Biochemist: Which surface does this minibinder cover on its target, an SCP domain-containing protein from Cyanophyceae?

The target sequence is: MGKFKVKAGLLATVVLLNVSLVQQAQASVSQEVIQLVNQARSQGRLCGNQRFASTQSVSINASLNRAAQAHSSDMAARQQMSHTGSNGSSAGQRAKQAGYGSTFVAENVGLGYTSASAVVNGWLKSPGHCRNIMNPAYNEAGVGAVRGRDGRLYWTMKLGRNR

The 77-residue starting binder is: MALMEYDVSFDENDDEALFWAILQALKKFLDKGFNIKKASDEELLERYKEFRRENGLTRPDDEVKAVFEKAVKKLRQ

Structure prediction before any mutation:
Amino acid sequence: MGKFKVKAGLLATVVLLNVSLVQQAQASVSQEVIQLVNQARSQGRLCGNQRFASTQSVSINASLNRAAQAHSSDMAARQQMSHTGSNGSSAGQRAKQAGYGSTFVAENVGLGYTSASAVVNGWLKSPGHCRNIMNPAYNEAGVGAVRGRDGRLYWTMKLGRNR
Amino acid sequence: MALMEYDVSFDENDDEALFWAILQALKKFLDKGFNIKKASDEELLERYKEFRRENGLTRPDDEVKAVFEKAVKKLRQ
Repeated sequence: MGKFKVKAGLLATVVLLNVSLVQQAQASVSQEVIQLVNQARSQGRLCGNQRFASTQSVSINASLNRAAQAHSSDMAARQQMSHTGSNGSSAGQRAKQAGYGSTFVAENVGLGYTSASAVVNGWLKSPGHCRNIMNPAYNEAGVGAVRGRDGRLYWTMKLGRNR
Repeated sequence: MALMEYDVSFDENDDEALFWAILQALKKFLDKGFNIKKASDEELLERYKEFRRENGLTRPDDEVKAVFEKAVKKLRQ
């Protein structure tokens, strides 16, 4: 009878449960943001003075999620909101590095919004962010949200087109 | 205080993506007070050069300018 089999099994179970909870939390944030984005896309709206017709929903894409989550982690670690990664990367380069098949992407970032509803509503009220959300050329999206040491959430949404 | 920024990344050899990126850049200029309806050819050229520098374009000027002019025409309507 192995002395450590119960301890090893318990430790493995705890590690697996913690990873599952983190993955569920990230998937829930992406789903909530993209559900709100798709509600906006399903209806016509003005972005500033430019009218956008209703358009197709975007699908959550795993590579865009990875890129968005990594960029939110990078911004949170630096306590700096930027479209330029700490390695000098652009939004398109980060999407490609995460395995996305295209560099045709848009990126909305936010800092200090406390919920998915707050950041999406803020983006929709900003003409440029709203235009990214409403652009019918994008059919996929990914989302990251990471809390920094400053207590603030660093949000990234990537919209892309898979051909 | 809540802050936000947006950006568009694109392949300059894809005319649809280029056109959209130019529209977004021109809208940024409008948000900062640029008057596209009364802009001279010289003022439009300066906005074109700014867009080209900011995006590091290598595609020939005549090809990119053709798409830029389409975006200007759309915003003047």

Structural biologist: It covers a strand edge and the surface beside it. The binder's first strand pairs with the target from Val105 to Leu111, while its first helix lies across target Phe104, Arg131 and Asn49. Every structure and effect we discuss is a prediction, with no binding measurements behind it.

Biochemist: Binder Gln24, in that helix, hydrogen-bonds to target Arg131 and Asn132. Should p.Gln24Glu go into the affinity-maturation round?

Structural biologist: It's optional; predicted binding seems unaffected. Glutamate forms a salt bridge with Arg131 but gives up the hydrogen bonds, plausibly an even trade. The starting design remains the running best.

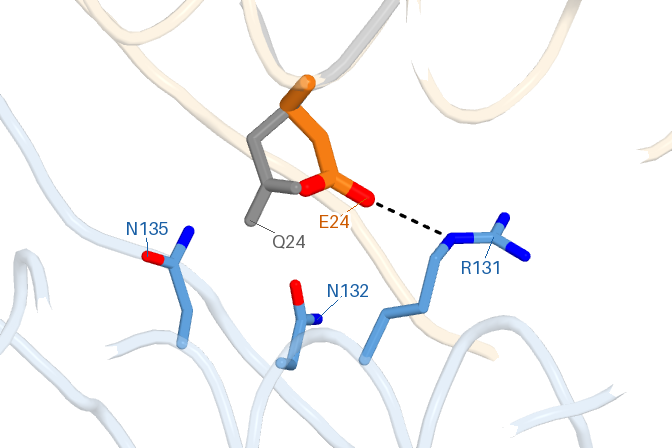
The p.Gln24Glu site with target Arg131, Asn132 and Asn135 in blue, the old side chain in gray and the new in orange, with the old binder laid onto the new pose. The close-ups each come from a single predicted structure, whose polar contacts are dashed; the text follows the consensus of the predictions, so the two can differ.

Biochemist: Binder Asp14 makes a salt bridge from a loop to target Arg163. What does p.Asp14Glu do to the interaction?

Structural biologist: It is predicted to loosen it. The variant can't be placed reliably on the target, so its contacts offer no explanation. Since the charge is unchanged, the extra length may be the difficulty.

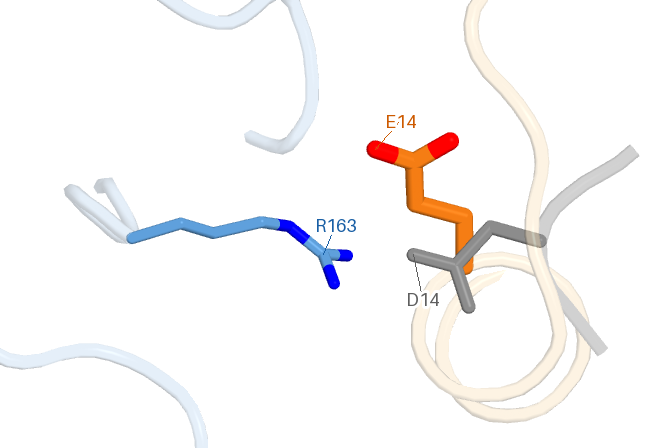
The p.Asp14Glu variant laid onto the earlier design's pose, with target Arg163.

Biochemist: Lys28, in the binder's helix, only grazes target Arg131. Where does p.Lys28Asp land relative to the running best?

Structural biologist: Above it in the predictions, so the swap carries forward. Aspartate forms a salt bridge with Arg131, and binder Lys27 gains contact with target Phe52. Replacing a like charge with an opposite one beside the arginine probably accounts for the gain.

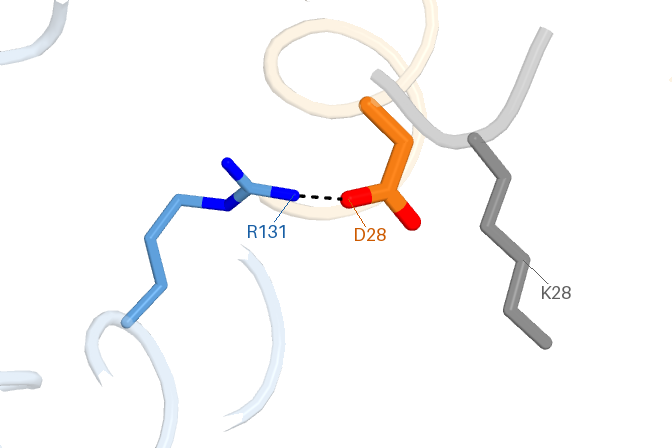
The p.Lys28Asp site with target Arg131.

Biochemist: Binder Glu5 rests against target Met81 and His83, while its backbone bonds to His83, Val109 and His129. Should p.Glu5Ser go into maturation?

Structural biologist: Optional again; modelled binding is about the same, and Glu5 stays. Serine keeps the backbone bonds, loses Met81 and adds a hydrogen bond to His83, with some contacts shifting elsewhere. This strand position apparently doesn't need a charge.

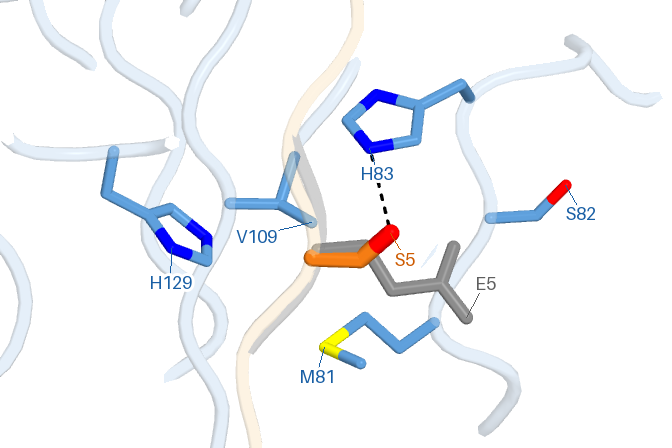
The p.Glu5Ser site with target Met81, His83, Val109 and His129.

Biochemist: In the helix, binder Lys27 lies against target Gln50, Phe52 and Arg131. Tell me what p.Lys27Tyr does to the interaction.

Structural biologist: It tightens the predicted interaction greatly and joins the running best. Tyrosine touches Gln50 and Arg131, so its partners alone don't explain the size of the gain. Perhaps the ring offers a broader, more rigid surface while removing another positive charge near Arg131.

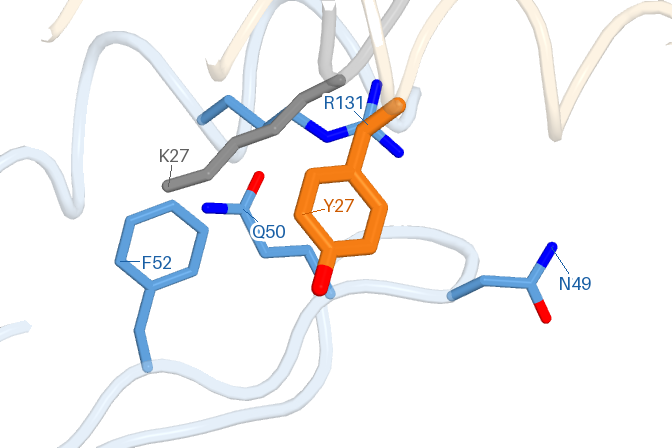
The p.Lys27Tyr site with target Asn49, Gln50, Phe52 and Arg131.

Biochemist: A helical turn further on, binder Asp31 has a salt bridge to target Arg131. Where does p.Asp31Pro land?

Structural biologist: Far below the running best, as computed. Proline makes no lasting target contact, and the distant salt bridges from binder Asp14 to target Arg163 and binder Glu16 to target Arg161 also disappear. Proline lacks a backbone amide hydrogen, so it may distort the helix as well as removing the charge.

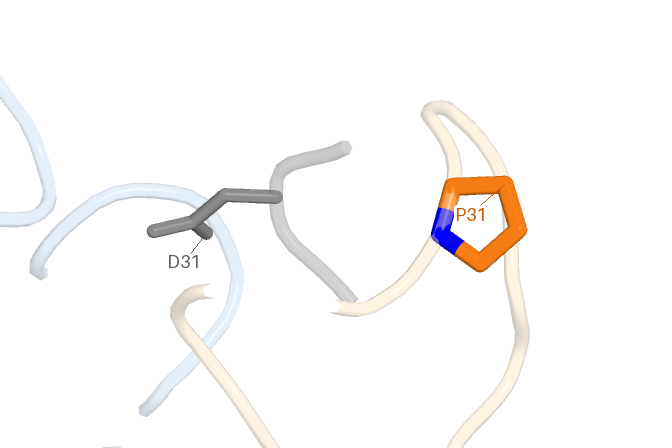
The p.Asp31Pro site, with the old binder laid onto the new pose and no target residue near enough to draw.

Biochemist: Binder Ala17, early in the helix, touches target Phe104. Does p.Ala17Leu belong in the maturation round?

Structural biologist: No; it seems to undermine predicted binding. Leucine meets target Arg161 instead of Phe104. I infer that the space against the ring suits a methyl group and turns a larger side chain aside.

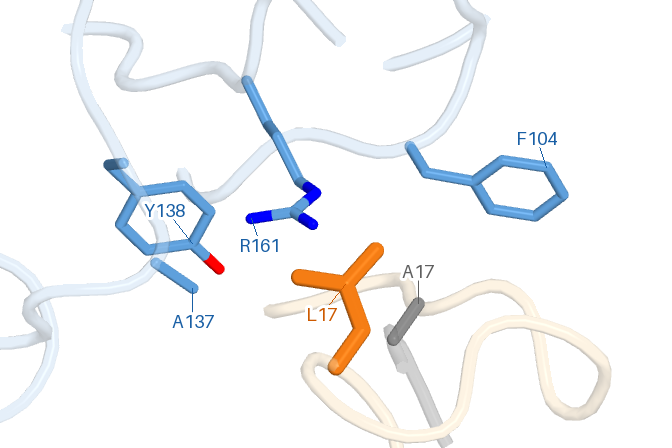
The p.Ala17Leu site with target Phe104, Ala137, Tyr138 and Arg161.

Biochemist: Back on the strand, binder Glu5 still contacts target Met81 and His83. How does p.Glu5Phe affect the interaction?

Structural biologist: It loosens it in the model. Phenylalanine keeps those contacts and the backbone bonds and also leans on target Val109, but binder Leu3 stops nestling against target Leu111. The ring may crowd the paired strands.

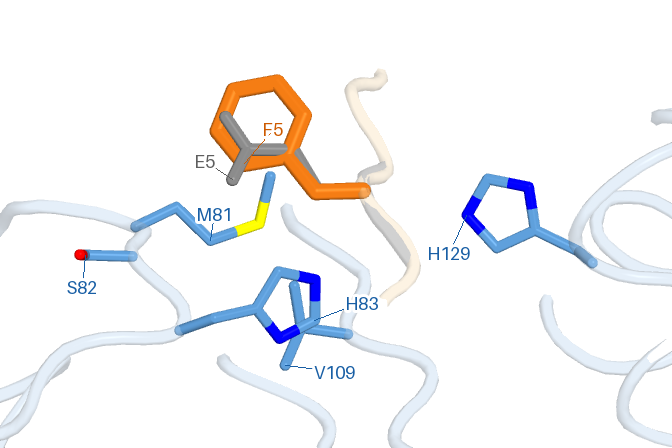
The p.Glu5Phe site with target Met81, His83, Val109 and His129.

Biochemist: Next door, binder Tyr6 sits against target Gly128 and His129, with backbone bonds to His83 and His129. Where does p.Tyr6Phe rank?

Structural biologist: Below the running best, by prediction. Phenylalanine retains the same contacts, so they don't explain the drop. The hydroxyl seems to contribute something, though I can't assign it a partner.

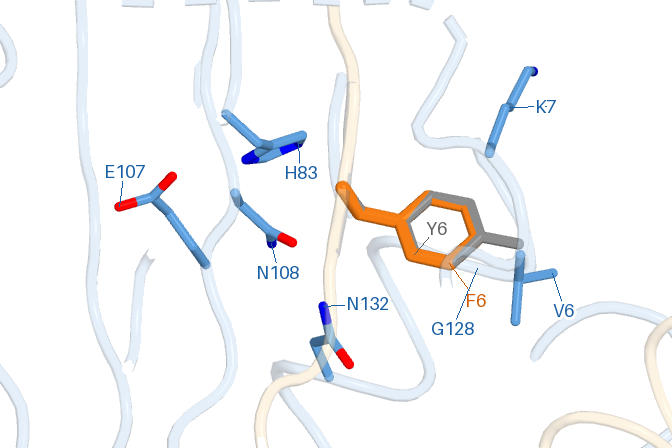
The p.Tyr6Phe site with target His83, Glu107, Asn108, Gly128 and Asn132.

Biochemist: Given binder Glu5's place against target Met81 and His83, should p.Glu5Leu go into maturation?

Structural biologist: No; it is expected to weaken binding. Like phenylalanine, leucine keeps the existing contacts and adds a close approach to target Val109. Since serine is tolerated, the site may prefer polar side chains to hydrophobic bulk. Extra contact needn't mean a better fit.

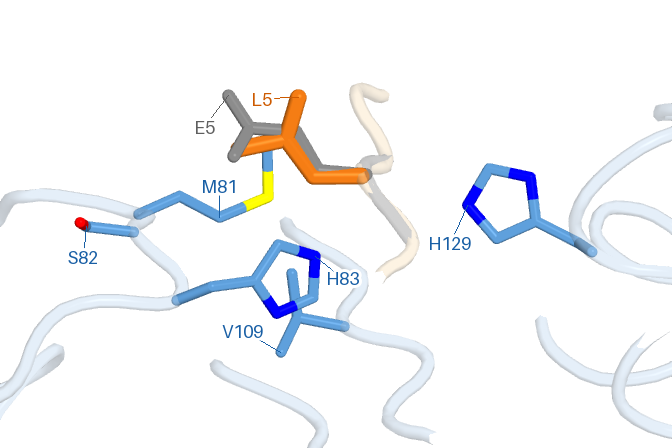
The p.Glu5Leu site with target Met81, His83, Val109 and His129.

Biochemist: Binder Leu3, on the strand, touches target Met81 and Leu111 and pairs with the latter's backbone. What does p.Leu3Arg do to the interaction?

Structural biologist: It tightens the modelled interaction, giving a new running best. Arginine keeps only the backbone pairing, while far away binder Asp31 gains hydrogen bonds to the side chain and backbone of target Asn49. A small shift of the whole binder could be responsible, but the local contacts don't explain it.

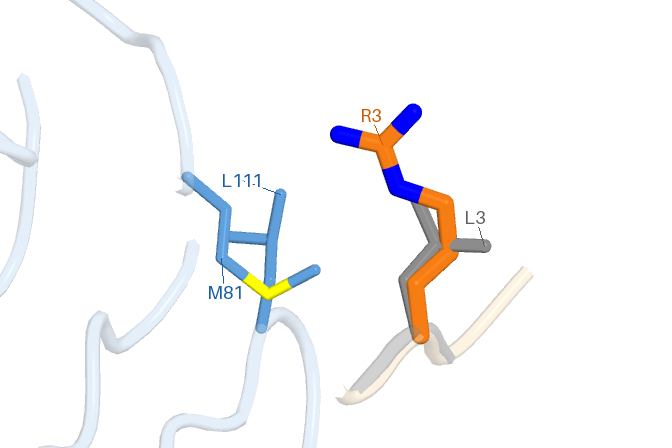
The p.Leu3Arg site with target Met81 and Leu111.

Biochemist: Binder Ala2, in the loop before the strand, contacts target Tyr113. Where does p.Ala2Arg land relative to the running best?

Structural biologist: On par in the predictions, so Ala2 stays. Arginine also rests on Tyr113, suggesting that the chain end has room for a long side chain but gains little from it.

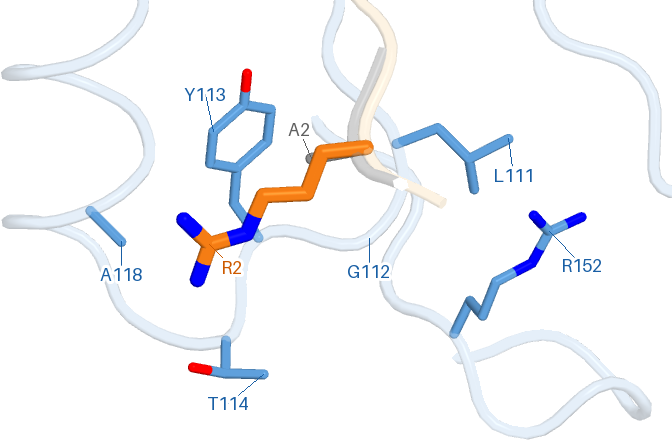
The p.Ala2Arg site with target Leu111, Tyr113 and Arg152.

Biochemist: Binder Tyr6 still lies over target Gly128 and His129. Is p.Tyr6Ser one for the maturation round?

Structural biologist: No; predicted binding falls sharply. Serine keeps the backbone bonds and His129 but loses Gly128. Binder Tyr27, Leu30 and Asp31 also lose contacts with target Asn49, so the ring may help seat the whole binder.

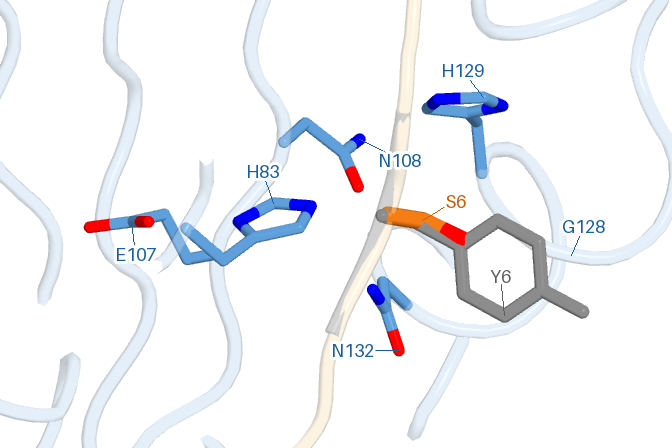
The p.Tyr6Ser site with target His83, Gly128 and His129.

Biochemist: And p.Tyr6Arg, replacing that same ring against target Gly128 and His129: what happens to the interaction?

Structural biologist: It is predicted to loosen greatly. Arginine preserves the contacts and reaches target Asn108, but brings its positive charge near target Arg131, and binder Met4 loses target Tyr113. Repulsion probably adds to the cost of losing tyrosine.

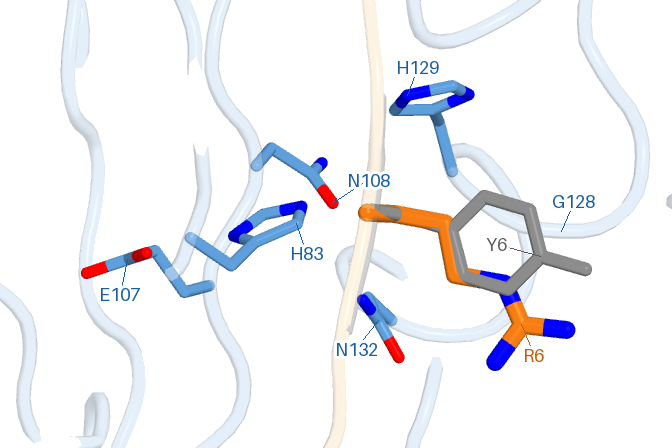
The p.Tyr6Arg site with target His83, Asn108, Gly128 and His129.

Biochemist: Binder Glu16, in the helix, touches target Phe104 and forms salt bridges with Arg161 and Arg163. Where does p.Glu16Lys land?

Structural biologist: Far below the running best in the model. Lysine finds no stable partner, and binder Asp14 loses its bridge to Arg163. The target's arginines likely repel the reversed charge, unsettling the neighbouring loop too.

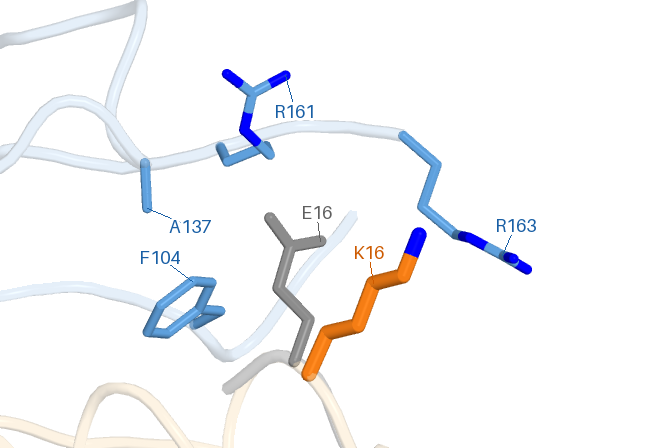
The p.Glu16Lys site with target Phe104, Arg161 and Arg163.

Biochemist: On the strand, binder Ser9 touches target Ala91, hydrogen-bonds to the Gly92 backbone and pairs with Val105. Should p.Ser9Asp go into maturation?

Structural biologist: No; computed binding seems to suffer. Aspartate keeps those bonds, adds one to target Ser90 and leans on Gly92 instead of Ala91. However, binder Asp28 loses its bridge to target Arg131, so accommodating aspartate here may cost a better interaction elsewhere.

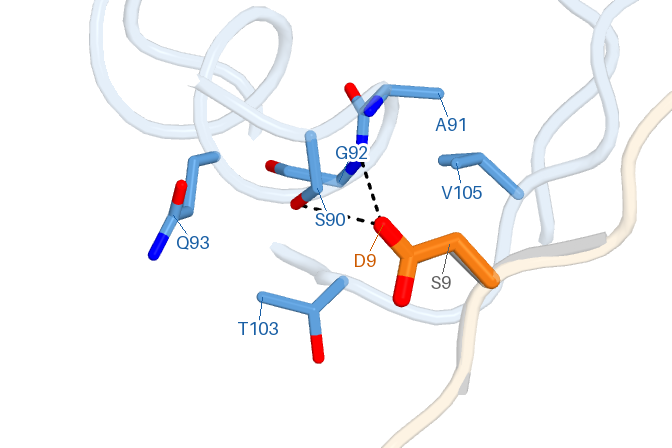
The p.Ser9Asp site with target Ser90, Ala91, Gly92 and Val105.

Biochemist: Binder Glu16 still bridges target Arg161 and Arg163 beside Phe104. Say what p.Glu16Gln does to the interaction.

Structural biologist: It loosens the predicted interaction. Glutamine holds no persistent contact, binder Asp14 loses Arg163, and binder Trp20 loses Phe104. Glutamine is nearly glutamate's shape, so this result and the larger drop with lysine point to a need for negative charge.

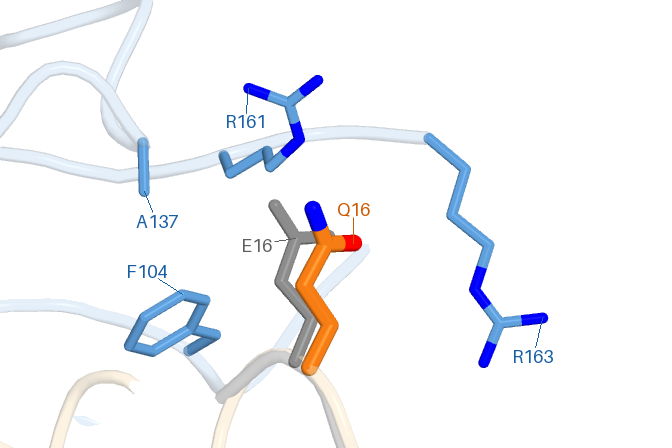
The p.Glu16Gln site with target Phe104, Arg161 and Arg163.

Biochemist: Which design ranks best overall?

Structural biologist: The one carrying p.Leu3Arg + p.Lys27Tyr + p.Lys28Asp. It ranks far above the start in predicted binding, and its interface is modelled with confidence.

Its sequence is: MARMEYDVSFDENDDEALFWAILQALYDFLDKGFNIKKASDEELLERYKEFRRENGLTRPDDEVKAVFEKAVKKLRQ

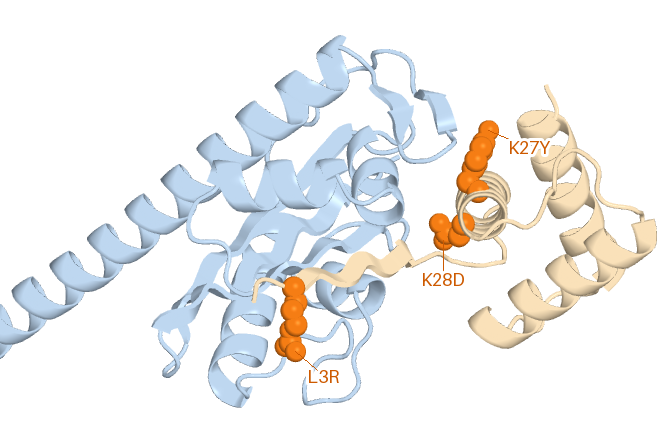
The whole final complex, with the target in pale blue, the binder in pale orange and the side chains from p.Leu3Arg + p.Lys27Tyr + p.Lys28Asp as orange spheres.

Biochemist: So what does this target want from a binder?

Structural biologist: The predictions favor a strand that pairs with the target's edge through the backbones of binder positions 3, 5, 7 and 9. Along it, they prefer arginine to leucine at 3, glutamate or serine at 5, tyrosine at 6, and serine to aspartate at 9. Binder Met4, Asp7 and Trp20 also sit in the interface, though no variant tests them.

They also favor acidic side chains facing the target's arginines: binder Asp14 and Glu16 toward Arg163 and Arg161, and binder Asp28 and Asp31 toward Arg131. Between those patches, the helix does best with a small alanine at 17 and tyrosine at 27. Binder positions 2 and 24 tolerate the alternatives tried.

On the binder, the predictions argue against positive charge at 6, 16, 27 or 28, neutralizing Glu16, lengthening Asp14, hydrophobic bulk at 5 or 17, and proline at 31. They favor keeping Tyr6 whole, down to its hydroxyl.